Redesigning a minibinder for an actinomycete pre-16S rRNA nuclease

The target, a putative pre-16S rRNA nuclease from Actinomycetes (possibly one domain of it): MTSRVSFAVDYGARRIGVARCDSDRILALPVATITADKYGGHLDELMDLIAEYEVSDVFVGLPSHLSGAEGASADAARRFARALARRIAQPVRLIDERLTTVQAHAQLSEAGRSSRDRRSVIDQASAVILLEHVLETERRTGAIPGRLVA

The starting binder, a minibinder of 81 residues: DDDDSSNVIPDMRYLYVDDKIRAFLQKFRKGDIWYFMLFVFKGKLLIHVEYAKKTDDEKEVEEARKFMEKIAKKIVKELKQ

Predicted starting complex, target first:
Amino acid sequence: MTSRVSFAVDYGARRIGVARCDSDRILALPVATITADKYGGHLDELMDLIAEYEVSDVFVGLPSHLSGAEGASADAARRFARALARRIAQPVRLIDERLTTVQAHAQLSEAGRSSRDRRSVIDQASAVILLEHVLETERRTGAIPGRLVA
Amino acid sequence: DDDDSSNVIPDMRYLYVDDKIRAFLQKFRKGDIWYFMLFVFKGKLLIHVEYAKKTDDEKEVEEARKFMEKIAKKIVKELKQ
Repeated sequence: MTSRVSFAVDYGARRIGVARCDSDRILALPVATITADKYGGHLDELMDLIAEYEVSDVFVGLPSHLSGAEGASADAARRFARALARRIAQPVRLIDERLTTVQAHAQLSEAGRSSRDRRSVIDQASAVILLEHVLETERRTGAIPGRLVA
Repeated sequence: DDDDSSNVIPDMRYLYVDDKIRAFLQKFRKGDIWYFMLFVFKGKLLIHVEYAKKTDDEKEVEEARKFMEKIAKKIVKELKQ
């Protein structure tokens, strides 16, 4: 009985990025992008993933600049985290990790109409980066970062 | 109309990891277009570089990957200074 898998969740109004760590807590990896649903179907999908990966705890970011700020606010992310915490036994923690983004693009003029897969991958990367910061903080301080959701 | 729900899981590879700097490269294909997305971060600073190439030639995909790795190396070198 040795390893623990955490999820990090980058909540947005339209899309939710999900990342996990390995059982040794060395690196973060993408898991999925979930479509946000005003009826809460995304909570069910996330709960299925939490069970699949045998997740031990969940970190929800506040706020995330990589998600494209699709109407999500700190209040929306807090409400999401509270709703998740009511549905699962695992601890849910809020992480206040803001990034200053500098983007540089190297693009060819070749046709690429669809950006939905691109946006999905970016949301997953946001969750990966969030979890990487969690793991770094844990290594540096010896403590689990974030504020437990009541 | 394209579906907003997409669950592409990219091929991800860490290119650089130390106590302060992380760099990873994600690649995925949609049809005959390959997307390469480089993320380099140090603390709260994030650098995001994208490269897209329309090709079905695996040699060109490998050349694009190596091109992105060279960019990552240069960025990491600058962030160390």

Where do these two proteins meet? On the target, the site centers on a helix that includes D117, R118, V121, A125, V128, I129 and E132. Beside it lie a strand around P30 to T33, another from V102 to A106, and loops near T100 and R113. The binder covers this surface with its N-terminal loop and four strands. Phenylalanines F24, F28, F39 and F41 lie against the helix, E50 forms a salt bridge with the target's R118, and the backbone of strand 4 pairs with the target's V102 to A106 strand. None of these binders has been made or tested in a laboratory; the structures and the binding effects are all computed. The starting binder is the first working design, and each mutant is compared with the working design of its moment.

Take E50, on strand 4 of the binder. How does the E50R mutant compare with the working design in its affinity for the target?

Prediction: it falls far short, and the working design stays as it is. E50 packs on the target's R118 and forms a salt bridge with it, while its backbone pairs with A106. The replacement swaps a negative charge for a positive one, so repulsion from R118 is a likely reason. The model gives no reliable placement for R50, so its new contacts can't be read.

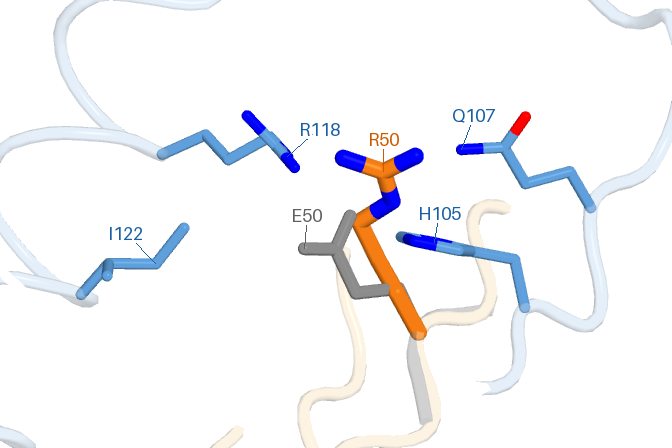
E50R laid onto the earlier design's pose, with the old side chain gray, the new one orange, and target residues H105, Q107, R118 and I122 blue. Throughout, dashed lines are the polar contacts of just the one model drawn; the text counts only contacts that most of the models share.

Now F39, on strand 3. Suppose we drop F39L from the panel. Do we miss a better binder?

Prediction: no, binding is expected to decline, so the working design is kept. F39 packs on A125 of the target's helix. Leucine is still greasy but has no aromatic ring, and the loss of that flat, bulky group may be what costs binding. The pose of the mutant is too uncertain to show what L39 touches instead.

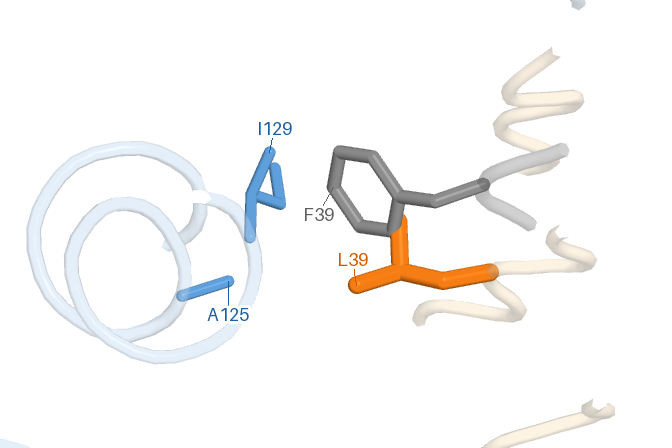
F39L beside target residues A125 and I129.

Two replacements come together here: I9M in the N-terminal loop and F24L on strand 2. Does the I9M and F24L mutant disrupt binding to the target?

Prediction: yes, binding is weakened, and neither replacement is carried forward. In the working design I9 packs on V31, and F24 packs on A125, V128 and I129. Both newcomers are hydrophobic, so polarity is not the issue. F24L gives up an aromatic ring on the helix, which may matter, but the pair was not separated and the modelled pose is not dependable.

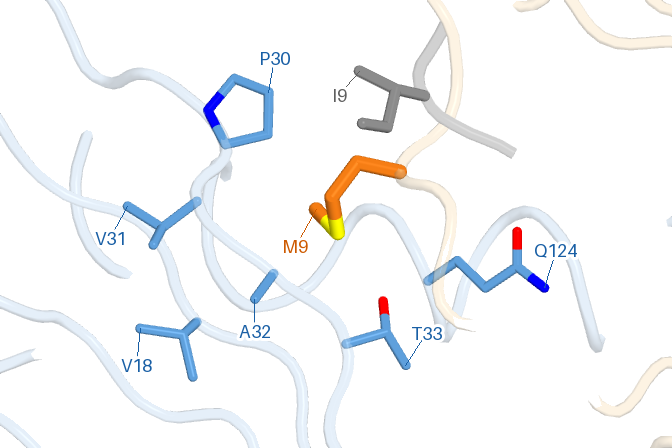
I9M near target residues V18, P30, V31, A32, T33 and Q124.

Next, V17A on strand 1 joined with F39Q on strand 3. How does this double mutant compare with the working design in affinity?

Prediction: it falls short, and the working design is unchanged. V17 packs on L27 of the target and F39 on A125. Alanine is smaller than valine, and glutamine puts a polar group where an aromatic ring was; either could weaken hydrophobic packing. The two effects can't be told apart, and no trustworthy pose shows the new contacts.

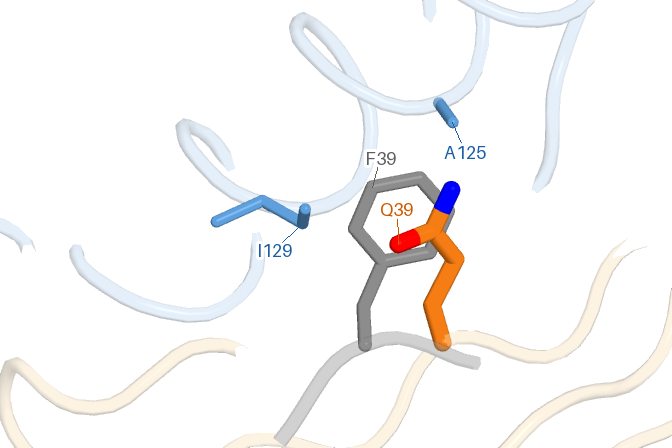
F39Q beside target residues A125 and I129.

Consider N7K in the N-terminal loop together with Q26E on strand 2. If this mutant is left out, is a better binder lost?

Prediction: no, leave it out; binding drops severely and the working design stands. N7 packs on A32, and its side chain hydrogen-bonds to the backbone of T33. Q26 packs on V121, a hydrophobic residue, so a charged glutamate looks poorly suited there. That is only an inference: N7K might be the costly half, and the model settles on no clear pose.

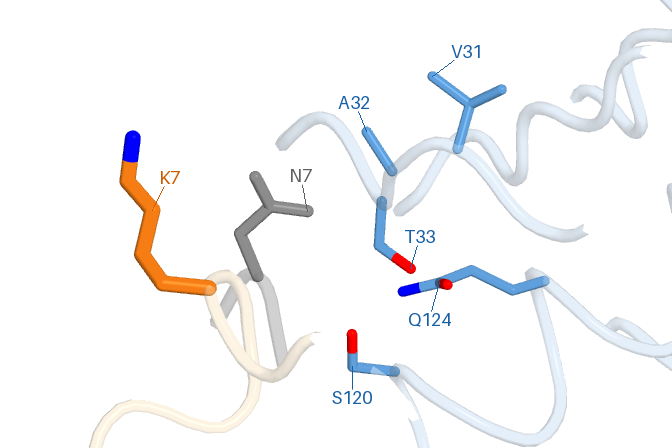
N7K laid onto the earlier design's pose, with target residues V31, A32, T33, S120 and Q124.

R22 sits on strand 2, near the far end of the target's helix. Does R22N disrupt binding?

Prediction: yes, severely, so arginine stays in the working design. R22 packs on E132 and forms a salt bridge with it, though it also lies close to R139, which carries the same charge. Asparagine is shorter and uncharged, so that salt bridge can't survive. Whether its loss accounts for so large a drop is unclear, as the mutant has no reliable pose.

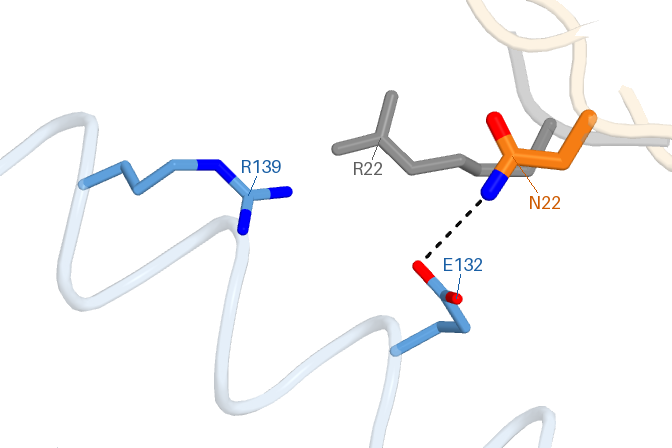
R22N near target residues E132 and R139.

K30, also on strand 2, faces the target's D117. How does the K30D mutant compare with the working design?

Prediction: it outperforms it, and K30D is carried forward. The result may surprise, because K30 loses its salt bridge with D117, and D30 now sits near that like charge. In return, the side chain of D30 hydrogen-bonds to S115 and its backbone to R113. Nearby, D32 gains a salt bridge with R113, while I33 and Y35 pack on R113 and G112. A negative charge probably suits this arginine-bearing loop. Some contacts are lost, including N7 to T33 and I9 to V31.

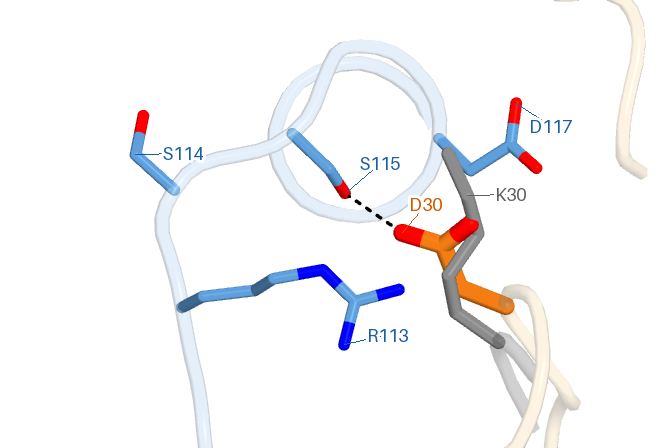
K30D among target residues R113, S114, S115 and D117.

Stay at the same position, now aspartate. Is D30Y worth keeping on the panel, or can we drop it without missing a better binder?

Prediction: drop it; binding is far weaker and D30 remains. Y30 packs on S115 and D117, but the hydrogen bonds to R113 and S115 are gone. D32 also loses its salt bridge with R113, and I33 its packing there. New contacts from L45, A52 and K53 do not make up for this. Removing the negative charge near R113 is a plausible cause.

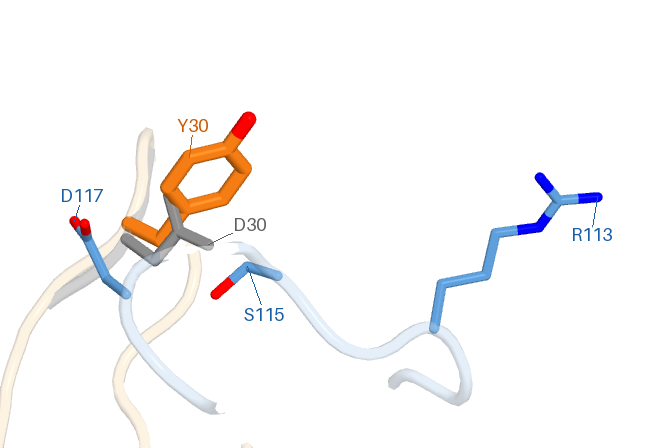
D30Y beside target residues R113, S115 and D117.

S5 lies in the N-terminal loop, making only slight contact with R116. Does S5A disrupt binding to the target?

Prediction: no, it improves binding, and S5A joins the working design. A5 packs on T33, I34 and T35, and its backbone hydrogen-bonds to T35. Neighbors gain as well: the backbone of D2 bonds to R119, that of D3 to R15, and D3 packs on R14. A small, nonpolar side chain probably lets the loop lie closer to the target's strand.

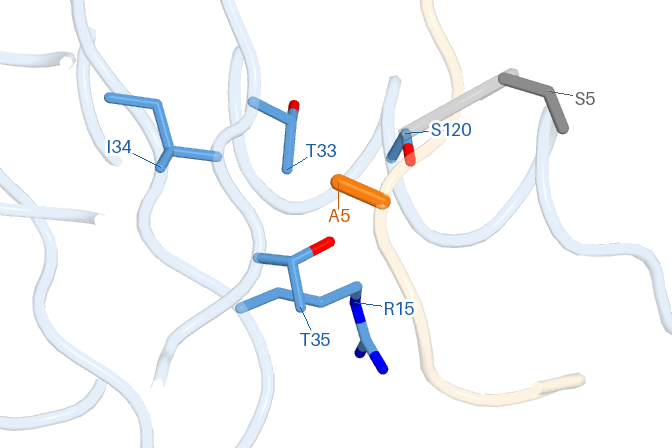
S5A, with the old binder laid onto the new pose, near target residues R15, T33, I34, T35 and S120.

K44 is in the loop just before strand 4. How does the K44H mutant compare with the working design in affinity?

Prediction: it matches it closely, so lysine is kept. K44 packs on T100 and T101, and its backbone pairs with T101 and V102. H44 packs on L99 instead, and E50 no longer packs on R118. On paper that is a loss, yet the predicted affinity hardly moves; the contacts do not say why.

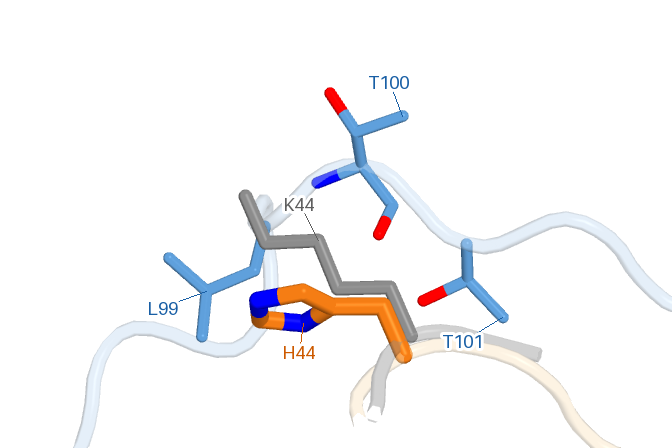
K44H near target residues L99, T100 and T101.

F28, on strand 2, packs on D117, R118 and V121. Suppose F28V is struck from the panel. Is a better binder missed?

Prediction: no, binding falls steeply and F28 stays. V28 keeps only the contact with V121. Elsewhere V8 loses V121, M12 loses V128 and M37 loses R118, although M37 gains V121. Valine is much smaller than phenylalanine and has no ring, so it probably fills too little of this surface.

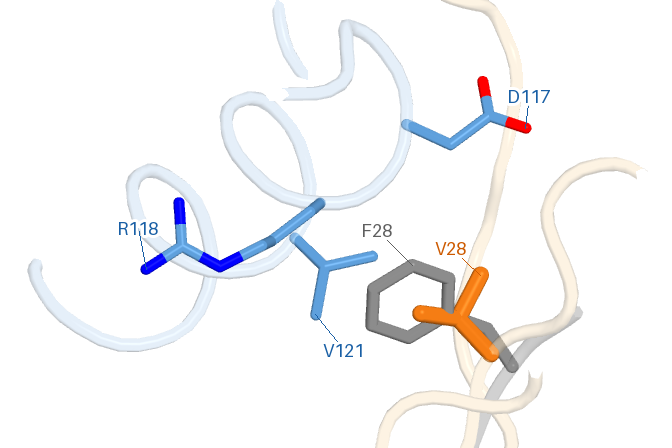
F28V among target residues D117, R118 and V121.

F41, on strand 3, meets the end of the helix. Does F41Y disrupt binding?

Prediction: no, binding looks undisturbed, and with no gain the working design keeps F41. Tyrosine packs on I129 and E132 just as phenylalanine does. I9 gains packing on V31 and Y35 loses R118. Keeping the aromatic ring probably explains the even result; the added hydroxyl makes no contact of its own in the model.

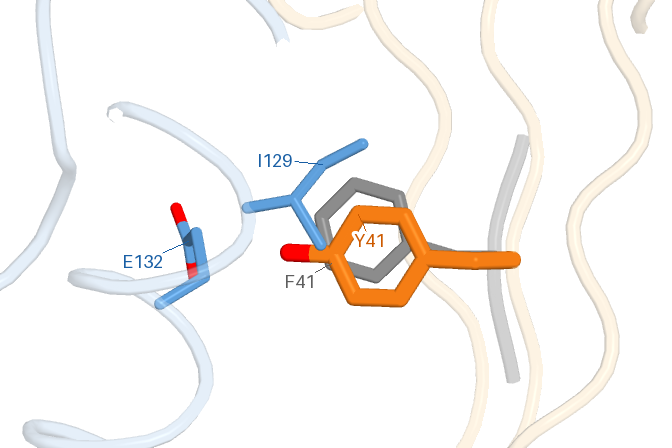
F41Y beside target residues I129 and E132.

Return to position 28 with a charged residue. How does the F28D mutant compare with the working design?

Prediction: it falls far short, and F28 is kept. The phenylalanine's packing on D117, R118 and V121 is what is at stake. Aspartate is small and charged, so it can't offer the same hydrophobic bulk to V121, and it may also be repelled by D117. The pose is too unsure to show where D28 ends up.

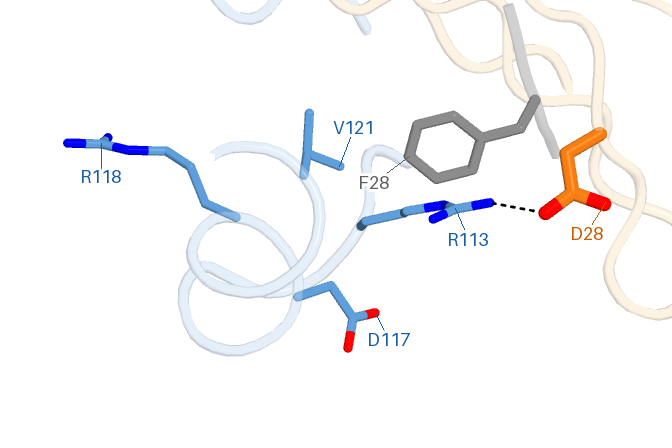
F28D near target residues R113, D117, R118 and V121.

Two replacements again: V8I in the N-terminal loop and Q26M on strand 2. Can this mutant be dropped without missing a better binder?

Prediction: no, keep it; it binds better, and both replacements enter the working design. I8 holds the same contacts as V8: packing on D117 and V121, and a backbone hydrogen bond to Q124. M26 goes from packing on V121 alone to packing on P30, V121 and A125, while M12 loses L29. The longer, nonpolar methionine looks like a good match for that greasy patch, but the two were never tried apart, so the gain belongs to the pair.

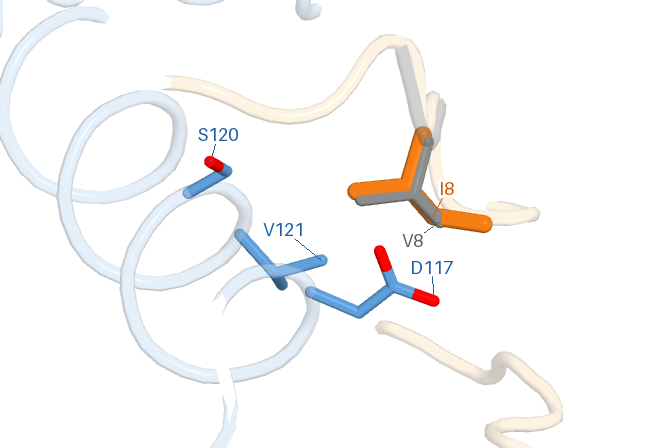
V8I near target residues D117, S120 and V121.

Back to position 22, where R22 now also hydrogen-bonds through its side chain to the backbone of I26. Does R22T disrupt binding?

Prediction: no, affinity is about the same, and the working design keeps arginine. T22 scarcely meets E132, and the salt bridge and the bond to I26 are gone. V17 also loses L27, and Y35 loses R118. In this background, then, the salt bridge seems to add little. R22N lost it too and did far worse, but on the starting design, so the missing charge alone can't explain both results.

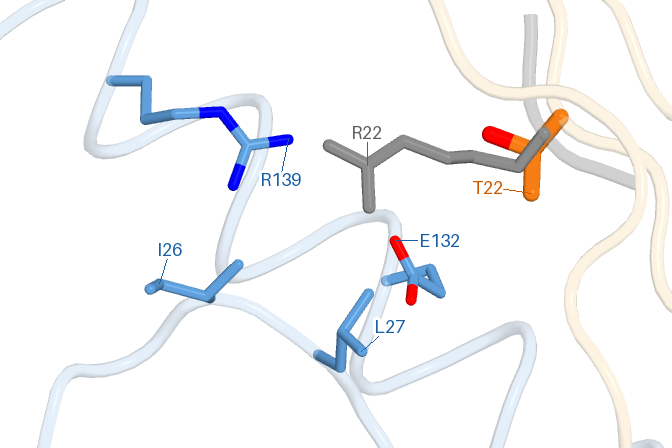
R22T among target residues I26, L27, E132 and R139.

H48 and Y51 both lie on strand 4. How does the H48S and Y51H mutant compare with the working design in affinity?

Prediction: it is a close match, and neither replacement is adopted. S48 keeps the backbone pairing with A104 and A106 and the hydrogen bond to H105, losing only its packing on H105. H51 still packs on L108 but not S109. D19 gains a backbone hydrogen bond to R139, while M26, D30 and K44 each lose a contact. The surviving backbone pairing may be why so little changes.

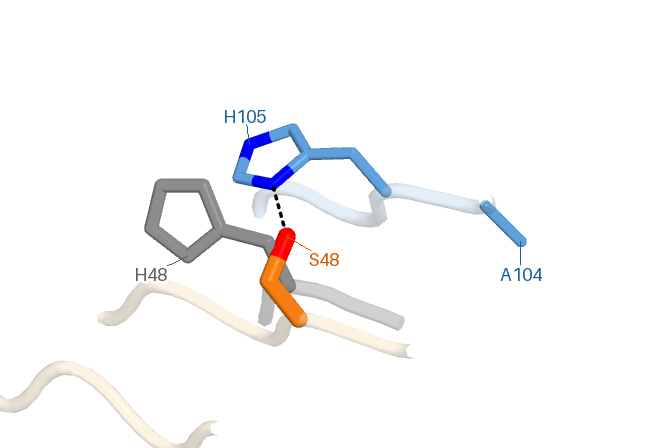
H48S beside target residues A104 and H105.

E50 again, with the other common basic residue. Would leaving out E50K mean missing a better binder?

Prediction: no, binding is far weaker, and E50 stays. K50 packs on H105 and keeps its backbone pairing with A106, but loses the pairing with L108 and the salt bridge with R118, which it now faces with a like charge. I33, K44 and H48 also lose contacts. As with E50R, a positive charge close to R118 is the likely trouble.

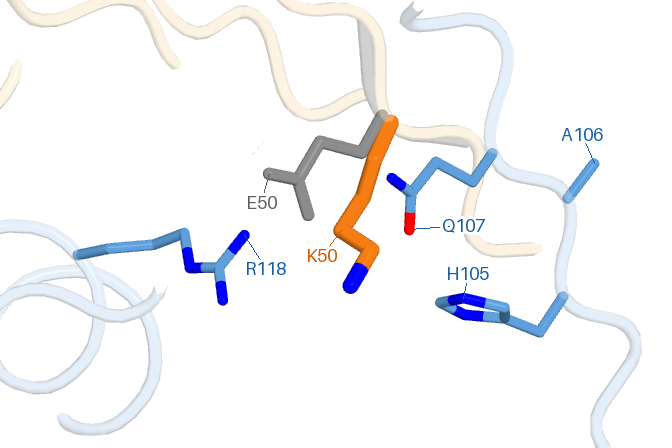
E50K near target residues H105, A106, Q107 and R118.

What of K44H once more, now that the working design also carries V8I and Q26M? Does it disrupt binding?

Prediction: no, binding is again about the same, and K44 is kept. H44 holds its backbone pairing with T101 but loses V102 and the packing on T100, and I33 loses R113. Position 44 appears tolerant in both backgrounds, which suggests that the lysine's charge is not essential here.

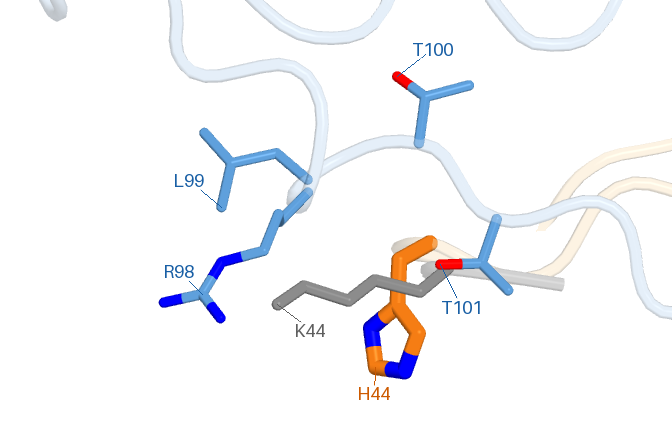
K44H among target residues R98, L99, T100 and T101.

Finally, H48S by itself, without Y51H. How does it compare with the working design?

Prediction: it matches it closely, and the working design stands. S48 again keeps its pairing with A104 and A106 and its hydrogen bond to H105. It loses the packing on H105, and M26 loses V121. The histidine's ring seems to add little, probably because the backbone pairing does not depend on it.

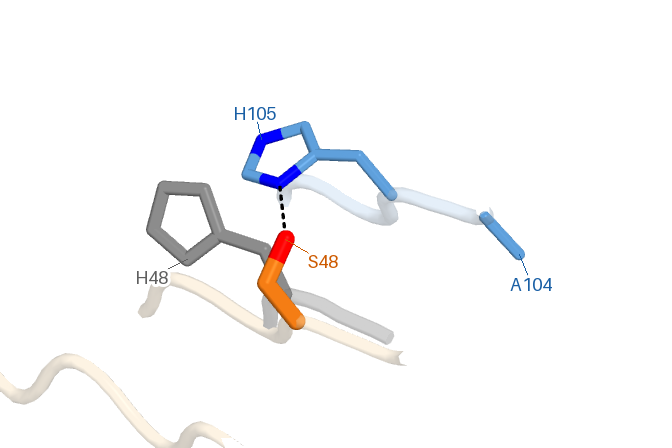
H48S beside target residues A104 and H105.

The overall best is therefore the design carrying S5A, V8I, Q26M and K30D, predicted to bind far better than the starting binder: DDDDASNIIPDMRYLYVDDKIRAFLMKFRDGDIWYFMLFVFKGKLLIHVEYAKKTDDEKEVEEARKFMEKIAKKIVKELKQ

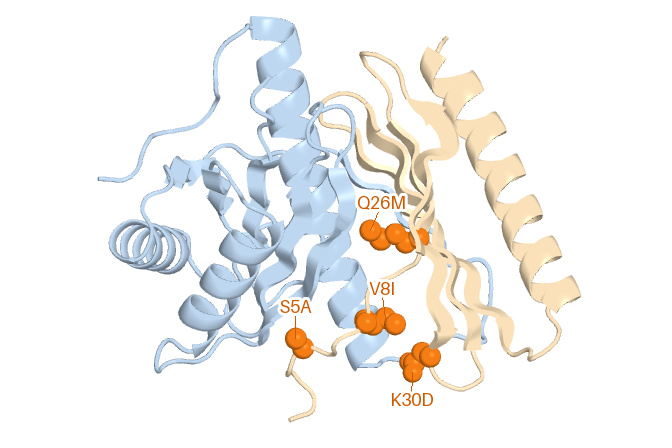
The whole final complex, target pale blue and binder pale orange, with the side chains that differ from the start as orange spheres.

So what does this target want from a binder? The predictions favor an acid at position 50, facing R118; both basic replacements there are strongly unfavorable. They favor aspartate at 30, near R113 and S115, over lysine and even more over tyrosine. They favor phenylalanine at 28, where valine and aspartate both fail badly, and at 39, where leucine alone is worse and glutamine is worse in company with V17A. Position 41 accepts tyrosine as well as phenylalanine, so an aromatic ring seems enough.

In the N-terminal loop, a small nonpolar alanine at 5 is favored against T33, I34 and T35. Isoleucine at 8 and methionine at 26 are favored as a pair, over the greasy patch of P30, V121 and A125, with their separate shares unknown. Positions 44 and 48 tolerate change, perhaps because much of their contact comes from the backbone. Position 22 is less settled: threonine is tolerated in the later design, while asparagine is costly in the first.

What is best avoided, on these predictions, is positive charge next to R118 and the loss of aromatic bulk along the helix. The losses seen with I9M plus F24L and with N7K plus Q26E advise caution, but do not show which residue is to blame.